Fitting an antibody to a charged surface on a fungal AP complex subunit

This site posed a problem of mixed chemistry. Arginines projected from a strand and its adjoining loop, while a neighbouring helix placed hydrophobic side chains beside acidic ones. A binder had to cover the nonpolar patch and also compensate the charged groups it shielded from water. The target was a fungal AP complex mu/sigma subunit domain-containing protein, and the binder was an antibody Fv. All structures and binding effects described here were computed, and none was measured.

Target sequence: MISAFFIFNQKGEVLISRLYRTDLKRSIADVFRIQVISNSDVRSPIITLGSTSFFHVRVNNVYLMAVTKNNANAALVFEFIYKFMNIARSYFGKVDEESVRNNFVLIYELIDGKQPF

Starting antibody: VH: EVQLQESGPSLVKPSQTLSLTCSVTGDSITNYGWSWIRKFPGNKLEYMGYINFDGEAYYHPSLKSRISITRDTSKNQYYLQLNSVTTEDTATYYCARRNADYWGQGTSVTVSS VL: DIVLTQSPATLSVTPGDSVSLSCRASQSVLYDLHWYQQKSHESPRLLIKYANALESGIPSRFSGSGSGTDFTLSINSVETEDFGMYFCQQRDSGLSTFGGGTKLEIK

This is the structural model for those sequences.
């Protein structure tokens, strides 16, 4: 189960933030910004710090990121991210900063409701 | 159309447990998160907690030691238990879908000797 | 954790006036800010979701604006049915929180 989902622009600003756990703060996004977005050395799609893992996919000028705690099934987490991307593309054509900013309501409803994940 | 209905006692004595039921129709409770919200005298709203689509519950830190939110998927109901109530727990209690687009009608609960 | 401060606490107006209600968050909630109306003896009713999206069935005289920490609910030409309480709510992080409310009352 994913603990949070984020979309960042290329500068690392948060465009979309959903925390599914109440003991997780949005400041966890700063870890990702520093460790991945600001760090040109990162090549792994998964960064693990302690019990927390950051799954990330770059598309166009945005980063999609899912946070997990403990042992999560990586295939299921990436399936979630890619299913989100496919659904978003079908609704507004592409996934980039402009599309995300113009479609906040749809994006939040996709990640909060009974979506095909 | 989703509909929610609260049920339970209107009067509870101090130190007892408040137990409320929310009956949901128009959607399965496994498809969304479901919350308990209360409104105090003076029009202050407090988000007490919610139970998510996977059955995991999350609570307001100030209530964590005495609150429980559970569900019965076969009855399409979810429940609030609030232990060790005081007069400060007197409020109107609402069940609501997590994004608060659907609310029950509310049930008034008074905690009094 | 996230405090929402609504102002003014009470707003007295005549039907036909246009008004704005303020909600300020203690930290950024992006666009995850929602507005509710609650009339006496009724449950809250969702008016505006995600700062600026009008909920289905809500009159177009209601509108929302803002992002981050500063949000506004506007009512163009208040009608008699609009008097009551207005609450803002954030769902950005942790548990949701509500503002203290603005009472819209007849002058």
């Amino acid at each position: 189960m994913i603990s949070a989902f984020f979309i960042f622009n290329q500068k690392g600003e948060v465009l979309i933030s959903r925390l599914y756990r109440t003991d997780l703060k949005r400041s966890i996004a700063d870890v990702f910004r520093i460790q991945v977005i600001s760090n040109s050395d990162v090549r792994s799609p998964i960064i693990t710090l302690g019990s927390t893992s950051f799954f990330h996919v770059r598309v166009n000028n945005v980063y999609l990121m899912a946070v997990t705690k403990n042992n999560a099934n990586a295939a299921l987490v990436f399936e979630f991210i890619y299913k989100f991307m496919n659904i978003a593309r079908s609704y507004f054509g592409k996934v980039d900063e402009e599309s995300v900013r113009n479609n906040f309501v749809l994006i939040y409803e996709l990640i909060d409701g009974k979506q095909p994940f | 159309e989703v509909q929610l209905q609260e049920s339970g006692p209107s009067l509870v004595k101090p130190s007892q447990t408040l137990s409320l039921t929310c009956s949901v129709t128009g959607d399965s409770i496994t498809n969304y998160g479901w919350s308990w919200i209360r409104k105090f005298p003076g029009n202050k709203l407090e988000y007490m907690g919610y139970i998510n689509f996977d059955g995991e519950a999350y609570y307001h830190p100030s209530l964590k030691s005495r609150i429980s939110i559970t569900r019965d998927t076969s009855k399409n109901q979810y429940y609030l238990q609030l232990n060790s109530v005081t007069t400060e727990d007197t409020a109107t209690y609402y069940c609501a879908r997590r994004n608060a687009d659907y609310w029950g009608q509310g049930t008034s609960v008074t905690v009094s000797s | 954790d996230i405090v929402l401060t609504q102002s003014p606490a009470t707003l007295s107006v005549t039907p036909g006036d246009s008004v704005s209600l303020s909600c300020r968050a203690s930290q950024s909630v992006l666009y995850d800010l929602h507005w509710y109306q609650q009339k006496s003896h009724e449950s809250p009713r969702l008016l505006i979701k995600y700062a600026n999206a009008l909920e289905s069935g809500i009159p177009s005289r209601f509108s929302g604006s803002g992002s981050g920490t500063d949000f506004t609910l506007s009512i163009n030409s208040v009608e008699t049915e609009d008097f009551g309480m207005y609450f803002c709510q954030q769902r950005d992080s942790g548990l949701s929180t509500f503002g203290g409310g603005t009472k819209l009352e007849i002058k």

Numbering runs sequentially along each chain, and residues labelled heavy or light belong to the antibody. At the start, light Tyr31 and Tyr50 lay against the target's helix, while light Asp32, Lys49 and Asp92 formed salt bridges with target Arg18, Glu109 and Arg26, respectively. Heavy Tyr58 rested on target Arg21 and Thr22. This design served as the first running best.

The first mutant was light G94E, and the predicted verdict was a severely impaired binder. Light Gly94, in CDR-L3, had only grazed target Leu19, Thr22 and Leu24. With glutamate there, no reliable bound structure emerged. Glycine can sit where there is little room, so a long, charged side chain may have crowded the target.

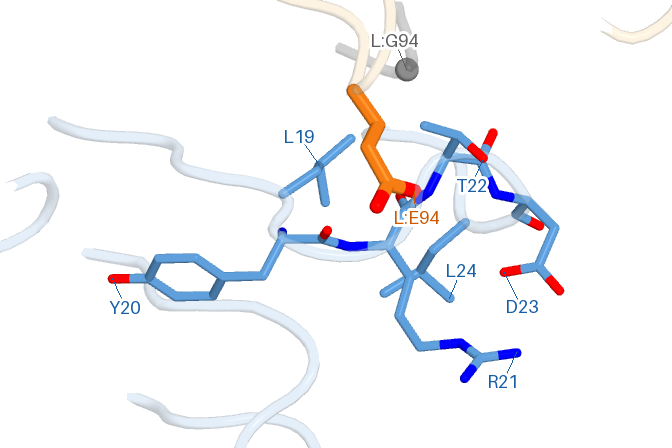
Light G94E is laid onto the earlier pose near target Leu19, Thr22 and Leu24, with the old residue gray, the new one orange and the target blue. Dashes in these pictures mark polar contacts in a single prediction; the text goes by what most predictions agree on, which may be fewer bonds.

In the light L30S mutant, the modelled interaction with the target was greatly weakened. Light Leu30, in CDR-L1, had leaned against target Arg26, and the serine version could not be placed with confidence. Arginine has a hydrocarbon stem beneath its charged tip, and a small polar serine probably covered it less well than leucine did.

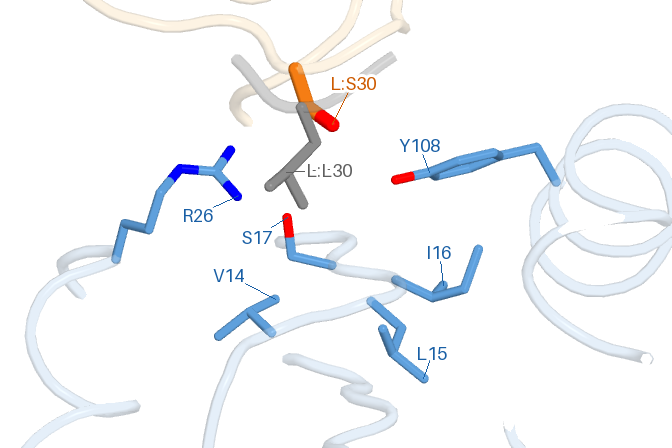
Light L30S is shown with target Ser17, Arg26 and Tyr108.

I'd call light Y31V + Y50M a loser for predicted binding, by a wide margin. Light Tyr31 had contacted target Phe104, and light Tyr50, in CDR-L2, had covered target Val105 and Tyr108. The mutant had no dependable pose. Both replacements were hydrophobic, which suggested that nonpolar character alone was insufficient against this helix, although the loss could not be assigned to either change.

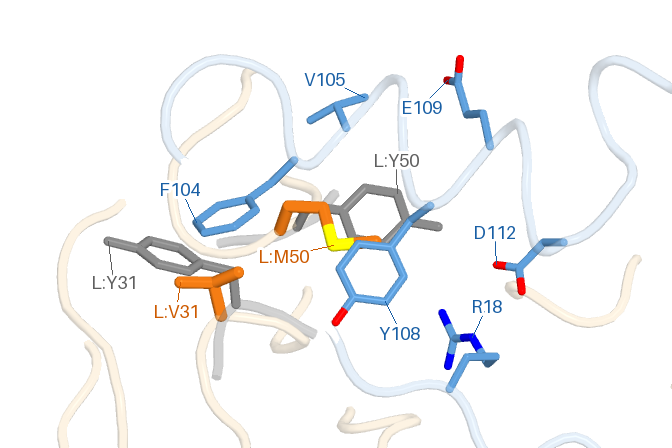
Light Y31V + Y50M is shown with target Phe104, Val105 and Tyr108.

When heavy D54E + light S93T was assessed, it fell far short of the running best in the predictions. Heavy Asp54, in CDR-H2, had sat against target Met1, while light Ser93 had just brushed target Leu19 and Arg26. Each change added only one carbon, yet the bound arrangement became uncertain. The sparse original contacts did not explain so large an effect.

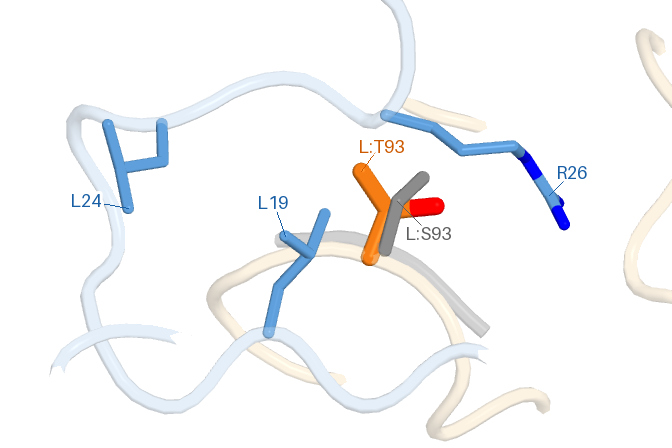
Light S93T is shown with target Leu19, Leu24 and Arg26.

With heavy D54H installed, the antibody was expected to be an inferior binder. Histidine scarcely reached target Met1, against which aspartate had rested. The change removed a negative charge and introduced a ring, and either could have disturbed the fit.

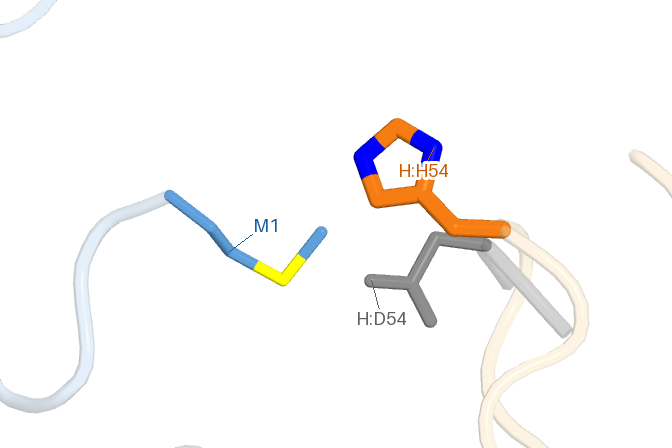
Heavy D54H is shown beside target Met1.

Light D92E + G94Q, within CDR-L3, strongly disfavored computed binding. Light Asp92 had paired with target Arg26, and light Gly94 had lain at the fringe of target Leu19, Thr22 and Leu24. No trustworthy complex was obtained, even though glutamate kept the charge. Crowding by a long side chain at light position 94 was again plausible, but the accompanying change left the cause open.

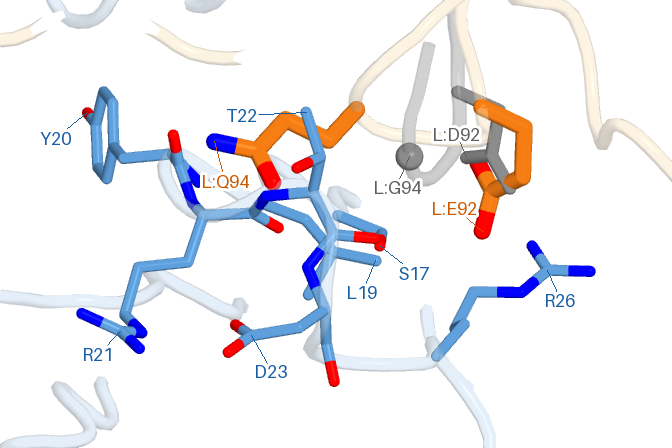
Light D92E + G94Q is laid onto the earlier pose near target Leu19, Thr22 and Arg26.

For heavy D54F, the computed verdict was a badly impaired binder. The aspartate's contact with target Met1 gave way to a structure too uncertain to interpret. Phenylalanine often suits a methionine neighbour, but the glutamate, histidine and phenylalanine mutants together suggested that this position preferred a short acidic side chain.

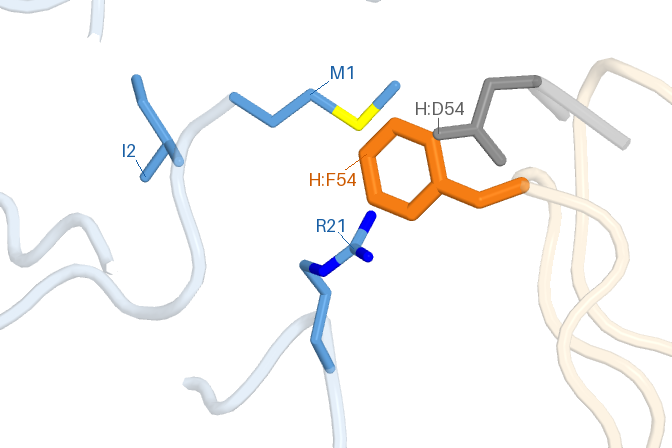
Heavy D54F is shown with target Met1, Ile2 and Arg21.

In the light Y31F mutant, the predicted interaction was preserved. Phenylalanine met target Phe104 as tyrosine had, so the hydroxyl appeared dispensable. A salt bridge also formed between light Arg91 and target Asp112, but it brought no net advantage, and the starting design remained the running best.

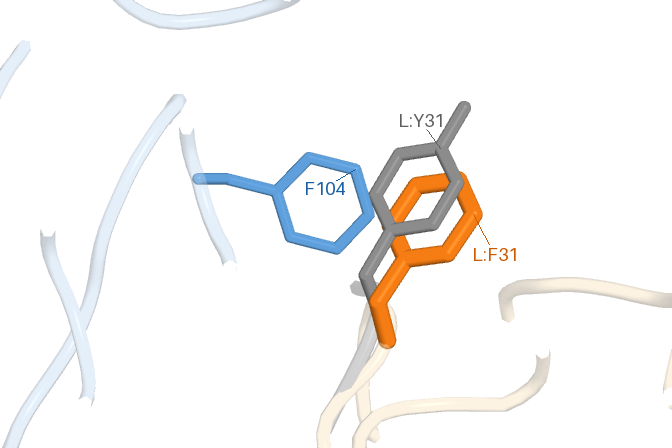
Light Y31F is shown beside target Phe104.

I'd call heavy Y58D a big winner for predicted binding. The tyrosine, in CDR-H2, had simply rested on target Arg21 and Thr22. Aspartate kept both contacts, formed a salt bridge with the arginine, and hydrogen bonded to the threonine's backbone and side chain. Elsewhere, heavy Arg98 gained a hydrogen bond to the backbone of target Tyr20. This target loop offered a positive charge and hydrogen bond donors close together, which a compact carboxylate probably matched better than a ring could. The mutant became the running best.

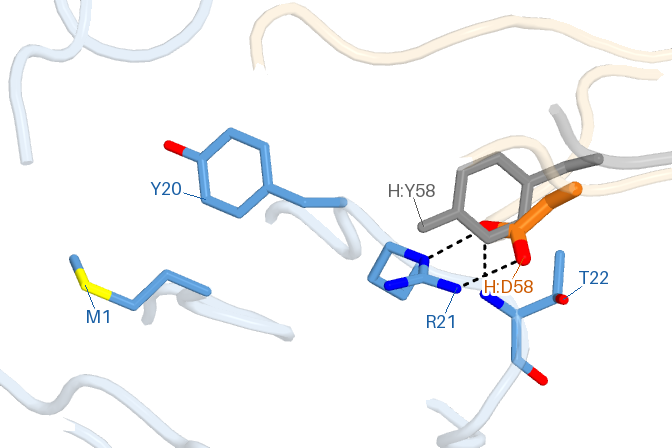
Heavy Y58D is shown with target Tyr20, Arg21 and Thr22.

Assessed on that background, heavy F53H + light D92Y was predicted to outperform the running best. Heavy His53 retained the phenylalanine's contact with target Gln115 and also reached target Met1. Light Tyr92 exchanged the salt bridge to target Arg26 for a hydrogen bond, while lying against both that arginine and target Ser17. Heavy Asn31 gained a backbone hydrogen bond with target Gln115, and light Tyr50 gained contact with target Glu109 and a hydrogen bond to target Asp112.

In return, light Ser28 and Leu30 let go of target Arg26, and heavy Arg98 lost a hydrogen bond to the backbone of target Leu19. Broader contact may have outweighed these losses, though neither change could be credited alone. Both were carried forward.

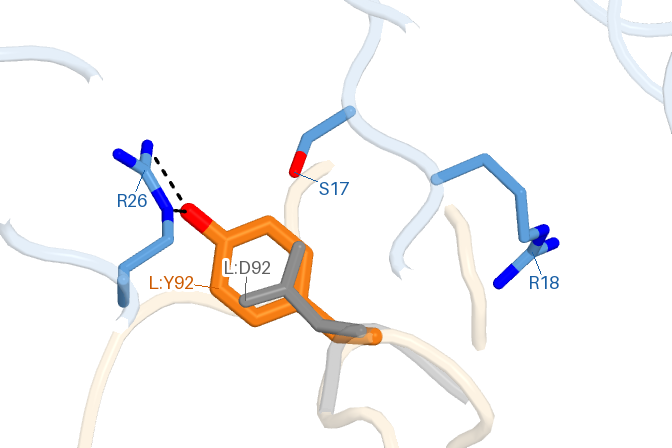
Light D92Y is shown with target Ser17, Arg18 and Arg26.

With light Y50H installed, the antibody was modelled as a far inferior binder. The tyrosine had spanned target Val105, Tyr108 and Glu109 and hydrogen bonded to target Asp112, whereas histidine yielded no convincing pose. Its smaller, more polar ring probably could not both cover the helix and reach the aspartate. The earlier mutant with methionine here was consistent with a need for tyrosine.

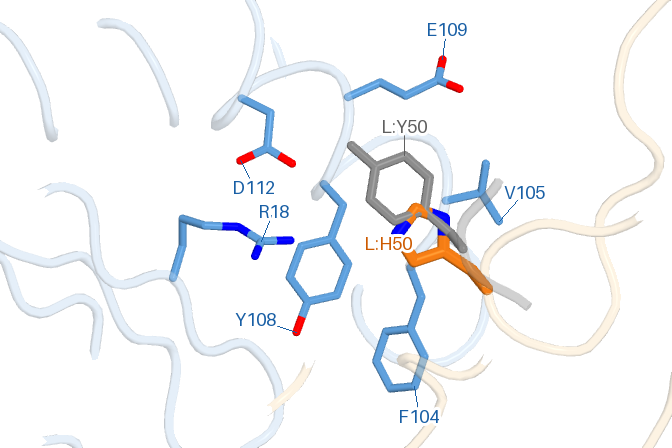
Light Y50H is shown with target Val105, Tyr108, Glu109 and Asp112.

Light G94A, within CDR-L3, favored binding in the predictions. Where glycine had only skimmed target Leu19, Arg21 and Thr22, alanine settled against them. Light Gln27 gained a hydrogen bond to target Arg26 as light Tyr92 lost its own, and light Tyr50 traded contact with target Glu109 for target Phe104. The likely explanation was a small gap that a methyl group could fill but that glutamate or glutamine would overfill. This mutant became the running best.

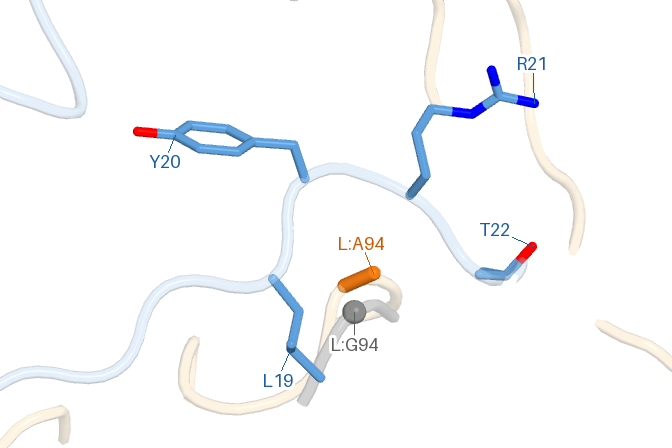
Light G94A is shown with target Leu19, Arg21 and Thr22.

Next came light L95I, and the predicted verdict was an equivalent binder. Isoleucine touched target Thr22 just as leucine had, suggesting that this contact was insensitive to where the side chain branched. Leucine was kept.

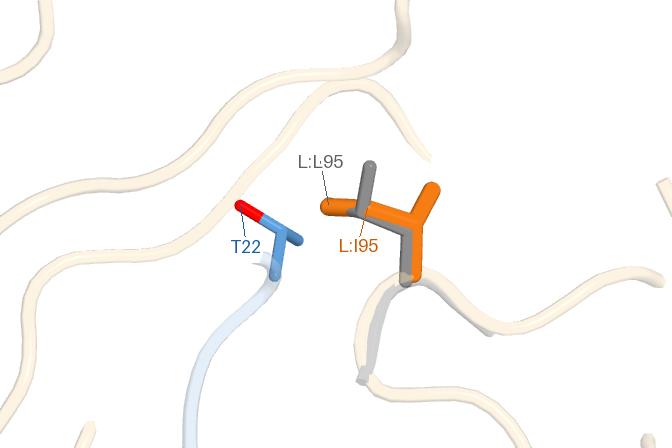
Light L95I is shown beside target Thr22.

In the heavy N31V + E56K mutant, the computed interaction held about steady. Heavy Val31, in CDR-H1, kept the asparagine's contact with target Lys114 and its hydrogen bond with target Gln115, which involved only backbone atoms. Heavy Lys56 still lay against target Arg21, but put a like charge where glutamate had made a salt bridge. Meanwhile, target Arg26 switched its hydrogen bond from light Gln27 to the backbone of light Tyr92. These contacts did not explain why the charge reversal was tolerated, and the two changes might have offset each other. Neither was retained.

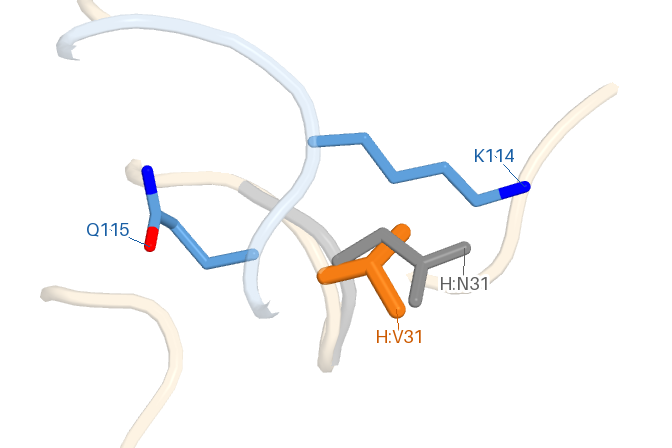
Heavy N31V is shown with target Lys114 and Gln115.

I'd call light Y31W neutral for predicted binding. Tryptophan maintained the tyrosine's contact with target Phe104, and target Arg26 again moved its hydrogen bond from light Gln27 to the light Tyr92 backbone. The larger ring system apparently found nothing more to exploit, so tyrosine stayed.

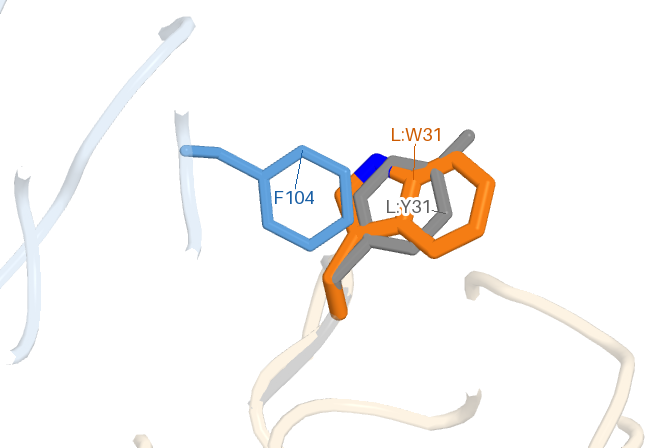
Light Y31W is shown beside target Phe104.

The best design overall carried heavy F53H + Y58D and light D92Y + G94A. It was predicted to bind far better than the starting antibody, and its interface was modelled with confidence.

Final antibody: VH: EVQLQESGPSLVKPSQTLSLTCSVTGDSITNYGWSWIRKFPGNKLEYMGYINHDGEADYHPSLKSRISITRDTSKNQYYLQLNSVTTEDTATYYCARRNADYWGQGTSVTVSS VL: DIVLTQSPATLSVTPGDSVSLSCRASQSVLYDLHWYQQKSHESPRLLIKYANALESGIPSRFSGSGSGTDFTLSINSVETEDFGMYFCQQRYSALSTFGGGTKLEIK

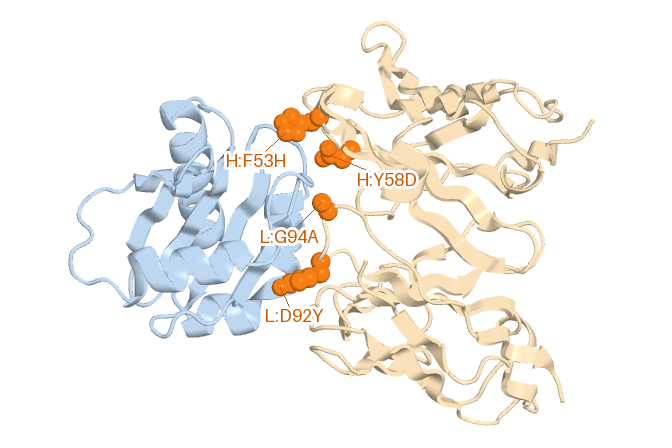
The whole final complex shows the target in pale blue and the antibody in pale orange, with side chains that differ from the start as orange spheres.

Taken together, the predictions favored polar partners for the target loop from Tyr20 to Thr22. The clearest was aspartate at heavy position 58, which engaged both target Arg21 and Thr22, while heavy Tyr50, Asn52 and Arg98 hydrogen bonded to the backbone of target Tyr20. Alanine at light position 94 supplied a close fit beside them. Against the helix, the models favored tyrosine at light position 50 and accepted tyrosine, phenylalanine or tryptophan at light position 31. Light Asp32, Lys49 and Arg91 provided salt bridges to target Arg18, Glu109 and Asp112, although these were never varied. Heavy His53 and light Tyr92 were favored as a pair, and light position 95 took either leucine or isoleucine.

The predictions argued against long side chains at light position 94, anything larger than aspartate at heavy position 54, and replacing light Tyr50. They also disfavored serine at light position 30, at least while the leucine there covered target Arg26.